Biochemist: A tryptophan juts from a helix in our target, an SCP2 domain-containing protein from Gammaproteobacteria, and an 88-residue minibinder is meant to sit against it.

The target sequence is MHGLFPYCNLTLAPDRQGFLMKFALVLLVLGWRLRWLAWRNTGFQKQLENRNVVMQWRTFAGKPARSFHFMPGKVVSKAGIHGKPTVTLNFKDAGYAFRTLQEAGKNQMAFMEGMQAGNIKIEGDPGQLMWFMTLMKFIMPGGKK

The starting binder is ELTLRIFLKEDGIAIVEPVYGDEKVEVELDLKDEEDKELLKILIKIFVEASNKITIKLSDEDYVEYEFDGDEDEVFEFIMSKIFNDDN

The two are predicted to dock like this:
Amino acid sequence: MHGLFPYCNLTLAPDRQGFLMKFALVLLVLGWRLRWLAWRNTGFQKQLENRNVVMQWRTFAGKPARSFHFMPGKVVSKAGIHGKPTVTLNFKDAGYAFRTLQEAGKNQMAFMEGMQAGNIKIEGDPGQLMWFMTLMKFIMPGGKK
Amino acid sequence: ELTLRIFLKEDGIAIVEPVYGDEKVEVELDLKDEEDKELLKILIKIFVEASNKITIKLSDEDYVEYEFDGDEDEVFEFIMSKIFNDDN
Repeated sequence: MHGLFPYCNLTLAPDRQGFLMKFALVLLVLGWRLRWLAWRNTGFQKQLENRNVVMQWRTFAGKPARSFHFMPGKVVSKAGIHGKPTVTLNFKDAGYAFRTLQEAGKNQMAFMEGMQAGNIKIEGDPGQLMWFMTLMKFIMPGGKK
Repeated sequence: ELTLRIFLKEDGIAIVEPVYGDEKVEVELDLKDEEDKELLKILIKIFVEASNKITIKLSDEDYVEYEFDGDEDEVFEFIMSKIFNDDN
């Protein structure tokens, strides 16, 4: 009985600063922010014209995860894994994902740097990621038109 | 539609809970940590920009709800004054 799980207990606390929950929080708020922009922001609405993109965000471990469906005039977000994403962003872990999202508002190259380092892996259509990066000027508070 | 609930605890700890429909996420922030303060400021900016109300709840024993219709600095300074026991 003794020693059956000592290394599991010590090595399986990757969320000691709550990064898993912090990433999940940022994803929830991002989904709401995108919906609000689709409703109230004319410049953002123009970016959604002729779009049908399902963007999946997740960690290598699979959680946290959230998908965002961009359509004309509307963004729908949902926790979990979508069955048919157009593009998937896989982050090494929640801490990296959380910190990358915070940096992306200040450093336009944050996603590209993560991909070059192997900390972000893209599946599907990378052109849709490039399009999403053009939306960052609307997403951050104080940015816009 | 989206509600930001903030529960102030001891030792500079705040529980931050955005609620959207039947989804919610609860995160413990240490407001002595600059990274956690930055996150809280960004959340407040987003909510204030959308003219959303922010609900702040004190401890279970001293439960008070606030709605702020002010700027982001006002909301943040209120939180900092309460969480660090500022009675002035």

How do they meet?

Structural biologist: Every structure and outcome here is computed, not measured. That tryptophan, W32, shares a hydrophobic helix face with the target's L25, L28 and V29. The binder covers this face with its strands and a helix, while its acidic residues pair with target K22, R33, R66 and R99.

Biochemist: Would V27A+E38D make the binder better?

Structural biologist: Probably, yes, and this candidate becomes the current lead. On the third strand, alanine keeps valine's contacts with target M21, K22 and L25, and binder V16 now reaches L25 too. A smaller side chain may let the sheet settle closer. Helix position 38 only grazes target Q102 either way, though neither mutation is tested alone.

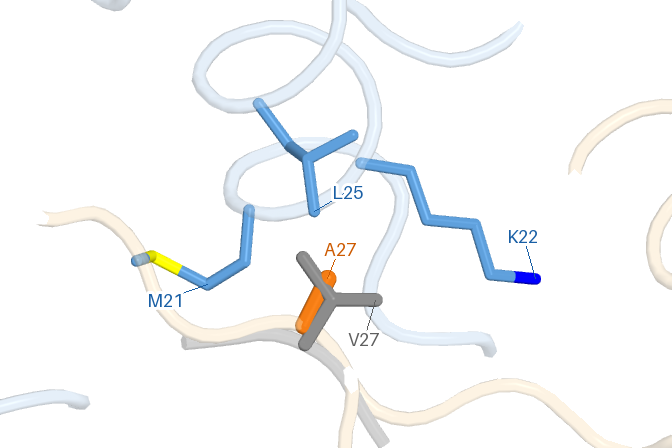
V27A is shown with the old side chain gray, the new one orange, and target M21, K22 and L25 blue. Throughout, dashed lines are the polar contacts of just the one model drawn; the text goes by what most predictions agree on, which may be fewer bonds.

Biochemist: Is E23M+E35Q harmful or helpful?

Structural biologist: Harmful, the prediction suggests. On the third strand, methionine still rests on target L28 but cannot keep the salt bridge to R66. In the binder's helix, glutamine gives up the packing and salt bridge with target R99. Either lost charge could be responsible.

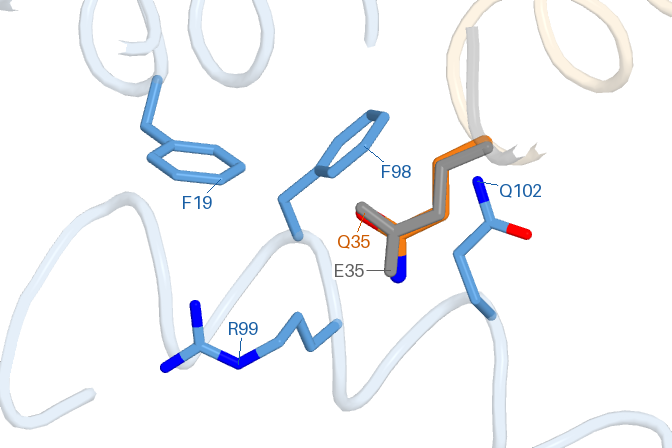
E35Q is shown with target F98, R99 and Q102.

Biochemist: Should E28A+E35D be considered a gain-of-binding variant?

Structural biologist: No, predicted binding is about the same. Strand position 28 only brushes target K22, before and after. Aspartate at 35 loses the packing on target R99 but keeps that salt bridge and a backbone hydrogen bond with Q102, suggesting that charge matters more than length.

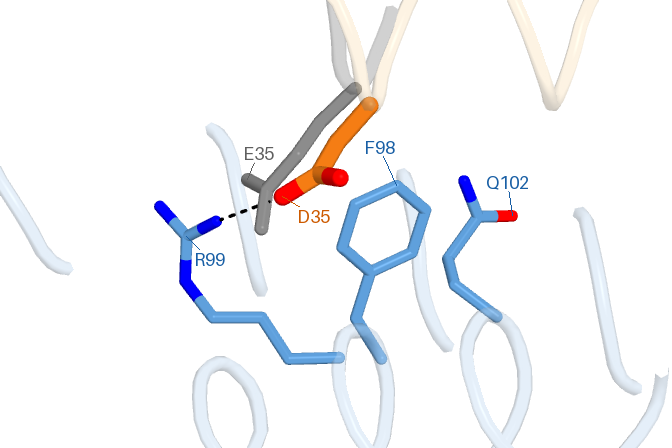
E35D appears beside target F98, R99 and Q102.

Biochemist: Would V25K+L43Y improve the binder?

Structural biologist: Probably not; it looks far worse. Binder V25, on the third strand, lies against target A24, L25 and L28, while binder L43, in the helix, meets target L25 and V29. A charge and a bulky ring probably suit this hydrophobic core poorly, but the candidate has no reliable placement to inspect.

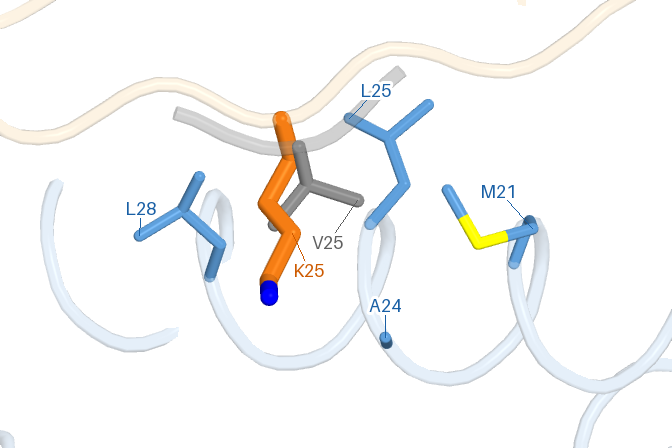
V25K is shown with target M21, A24, L25 and L28.

Biochemist: Is F7W+I46P harmful or helpful?

Structural biologist: Very harmful, apparently. Strand position 7 makes no consistent target contact with either residue. Binder I46 touches target V29, W32, R33 and P141, whereas proline keeps only W32. Lacking a backbone amide hydrogen, proline may also distort the binder's helix.

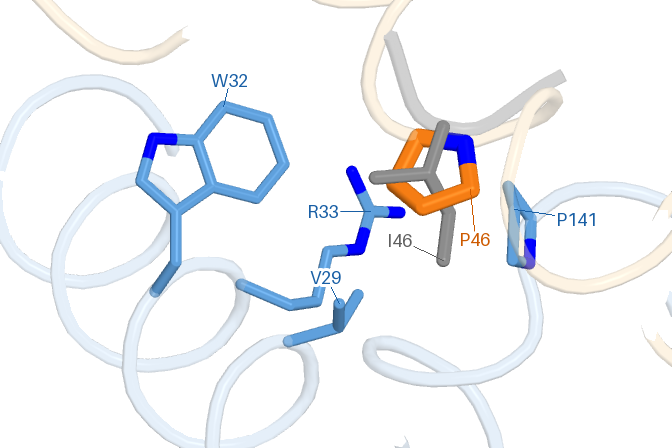
I46P appears with target V29, W32, R33 and P141.

Biochemist: Does E49M+A50V count as a gain in binding?

Structural biologist: No, a large loss is predicted, with no trustworthy arrangement of the complex. In the current lead's helix, E49 pairs with target R33, and A50 tucks against target W32 and W36. Methionine removes the charge and valine may crowd the rings, but their effects cannot be separated.

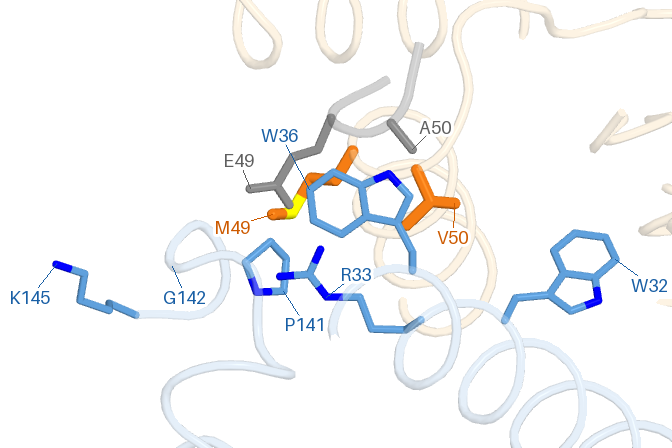
E49M+A50V is shown with target W32, R33 and W36.

Biochemist: Would L39I+I42L make a better binder?

Structural biologist: Probably not; it looks much worse. Helix position 39 keeps target F98 and adds K22, while position 42 switches from target P141 to M140. Binder V16 and L43 both lose target L25, so even changing the branching of these side chains may disturb the central packing.

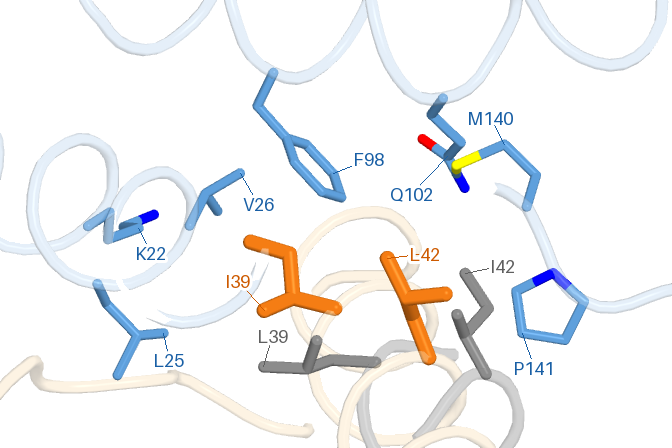
L39I+I42L appears with target K22, F98, M140 and P141.

Biochemist: Does L2W+K57L hurt or help?

Structural biologist: Neither, apparently. On the first strand, tryptophan leans on target W32 as leucine does, with no evident reward for its size. Position 57, on the fourth strand, has no lasting target contact either way.

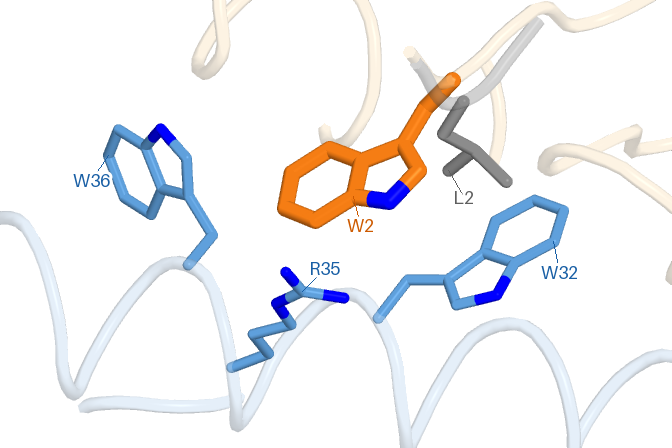
L2W is shown with target W32, R35 and W36.

Biochemist: Should we expect L2K+E23K to gain binding?

Structural biologist: No, the computed effect is roughly neutral. Lysine at 2 still touches target W32. Lysine at 23 loses both target L28 and the R66 salt bridge, so that bridge seems dispensable. This makes E35Q the likelier cause of the setback with E23M+E35Q.

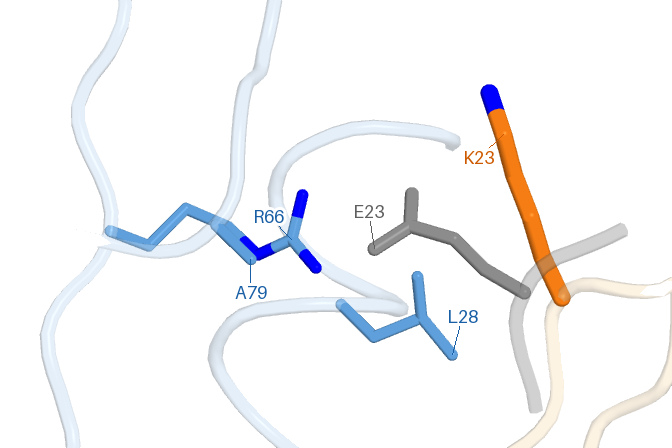
E23K appears with target L28, R66 and A79.

Biochemist: Would L2V+Y20D make the binder better?

Structural biologist: Probably, yes, so both mutations join V27A+E38D in the current lead. Valine at 2 retains target W32. On the second strand, Y20 lies against target L28 and W32 and hydrogen-bonds to R35; aspartate trades all that for a salt bridge with R35. Binder F47 also gains target V29. The new charge pair is a plausible explanation, although no candidate isolates it.

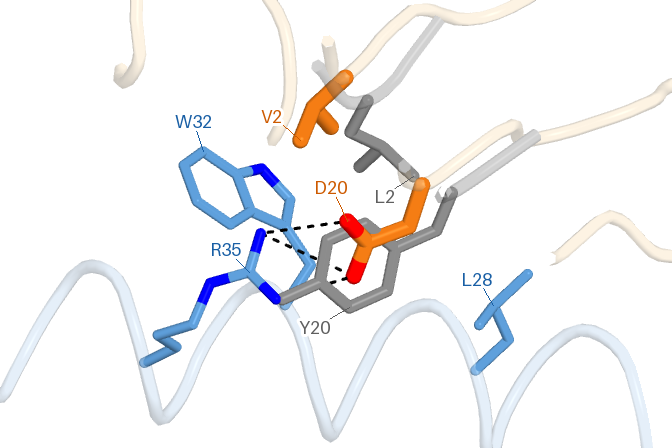
L2V+Y20D is shown with target L28, W32 and R35.

Biochemist: Is K24G+A27L harmful or helpful?

Structural biologist: Severely harmful, by the prediction, which offers no dependable pose. Binder A27 nestles among target M21, K22 and L25, where leucine may be too large. Binder K24 only skims target L28, but a flexible glycine there could loosen the strand.

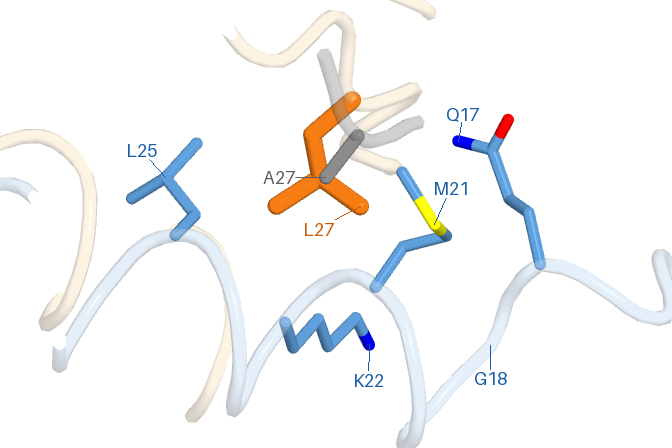
A27L appears with target M21, K22 and L25.

Biochemist: Is E34K+E49D a gain-of-binding variant?

Structural biologist: No, modelled binding hardly changes. Helix position 34 has no regular target partner in either form. Aspartate at 49 loses a hydrogen bond to the backbone of target G142 but keeps the P141 contact and R33 salt bridge, which seem to be enough.

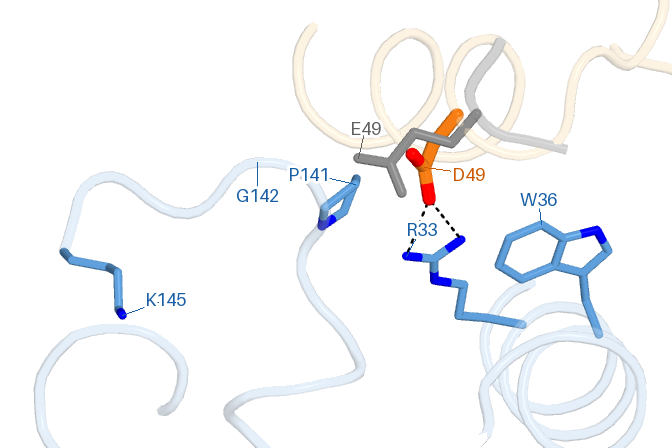
E49D is shown with target R33, P141 and G142.

Biochemist: Would E26V+L29Y be an improvement?

Structural biologist: Probably not; it looks far worse. On the third strand, position 26 scarcely meets target M21 either way. Tyrosine at 29 presses on target K22, which leucine only grazes, but the binder shifts and its P18 and F47 lose target V29. The ring may buy an edge contact at the core's expense.

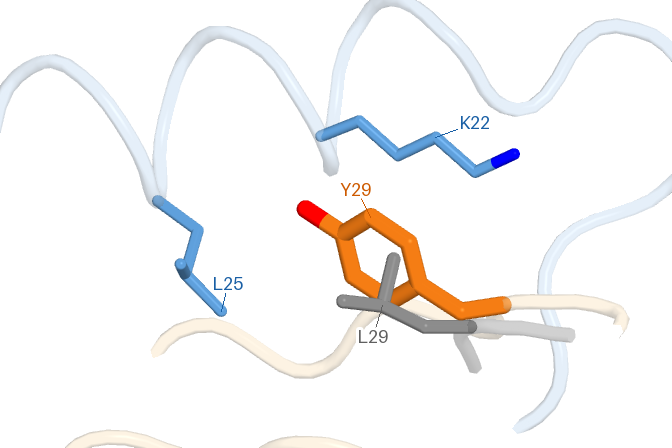
L29Y appears with target K22 and L25, with the old binder laid onto the new pose.

Biochemist: Is D36E+E49M harmful or helpful?

Structural biologist: Strongly harmful, apparently. Glutamate at helix position 36 keeps the salt bridge to target K22 and adds one to R99, plus some packing. Methionine at 49 keeps target P141 but loses R33 and G142. Both candidates containing E49M fare badly while E49D is tolerated, which suggests the charge matters, though E49M never appears alone.

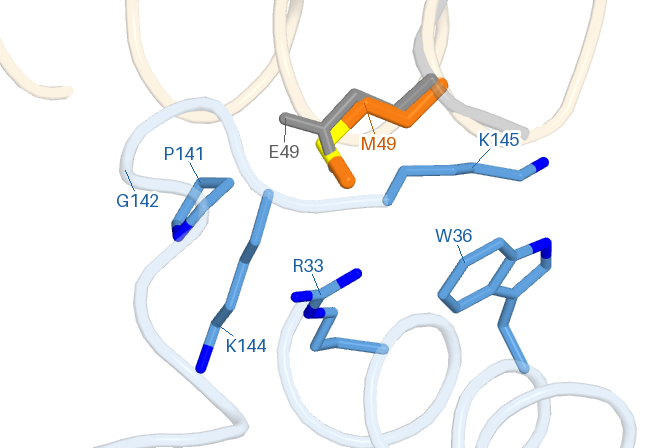
E49M is shown with target R33, P141 and G142.

Biochemist: Should V2A+L43I be counted as gaining binding?

Structural biologist: No, expected binding stays about level. Even alanine at 2 reaches target W32. Isoleucine at 43 keeps target V29 but lets go of L25. New contacts from binder L39 to target V26 and binder F47 to target W32 may compensate.

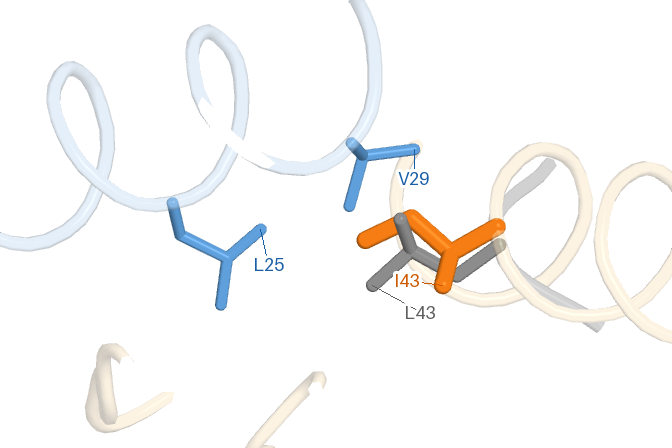
L43I appears with target L25 and V29.

Biochemist: Would E23R+I46M improve the binder?

Structural biologist: Probably not; it looks worse. Arginine at 23 replaces a salt bridge with a like charge near target R66. Methionine at 46 keeps target R33 and P141 but exchanges V29 for I139. Since lysine is tolerated at 23, the lost V29 packing may matter more, though repulsion could contribute.

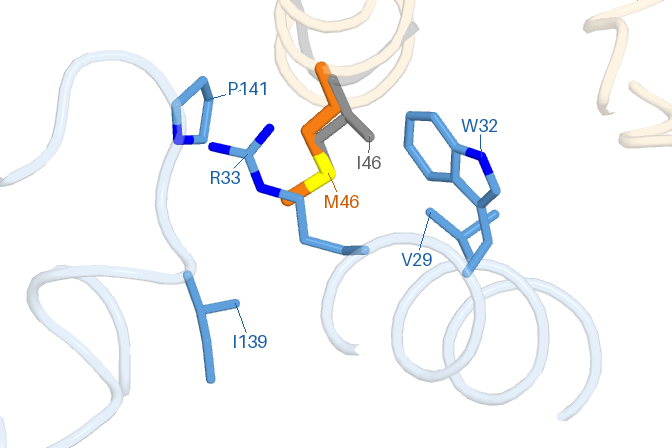
I46M is shown with target V29, R33, I139 and P141.

Biochemist: Does V2A+N52V hurt or help?

Structural biologist: Neither, it seems. Both positions stay against target W32. Valine at loop position 52 cannot make asparagine's hydrogen bond to that ring, but binder D20 and I46 now touch it, perhaps offsetting the loss.

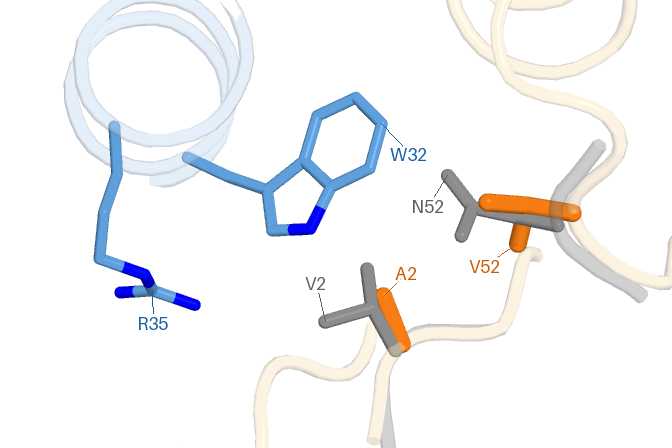
V2A+N52V appears with target W32 and R35.

Biochemist: Which design comes out best overall?

Structural biologist: The one carrying L2V+Y20D+V27A+E38D. It is predicted to be far better than the start, with a confidently modelled interface.

Its sequence is EVTLRIFLKEDGIAIVEPVDGDEKVEAELDLKDEEDKDLLKILIKIFVEASNKITIKLSDEDYVEYEFDGDEDEVFEFIMSKIFNDDN

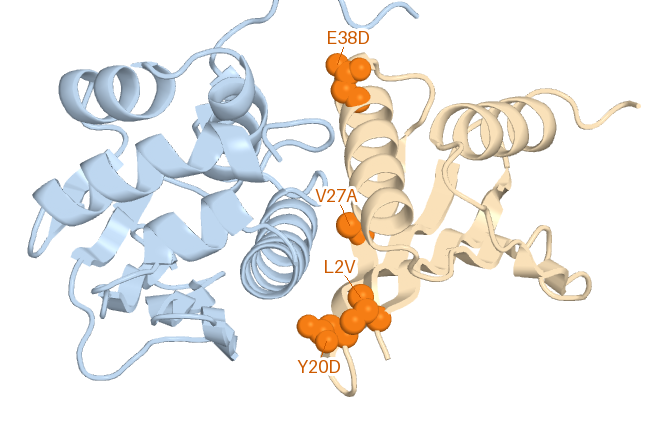
The final complex shows the target in pale blue, the binder in pale orange, and side chains changed from the start as orange spheres.

Biochemist: So what does this target want from a binder?

Structural biologist: The predictions favor closely fitted hydrophobic cover for target L25, L28, V29 and W32. The binder's sheet supplies V16, P18, V25 and a small residue at 27. Its helix supplies L43, I46, F47 and A50, flanked by L39 and I42 on target F98 and P141. Around that core, they favor acidic side chains at binder positions 20, 35 and 49, facing target R35, R99 and R33 respectively, with either acid serving at 35 and 49. Binder position 2 accepts many side chains, and the acid at 23 looks optional.

They disfavor neutralizing binder positions 35 or 49, a charge at 25, added bulk at 27, 29, 43 or 50, altered branching at 39 and 42, and proline or methionine at 46. Because the mutations come in pairs, each of these preferences remains an inference.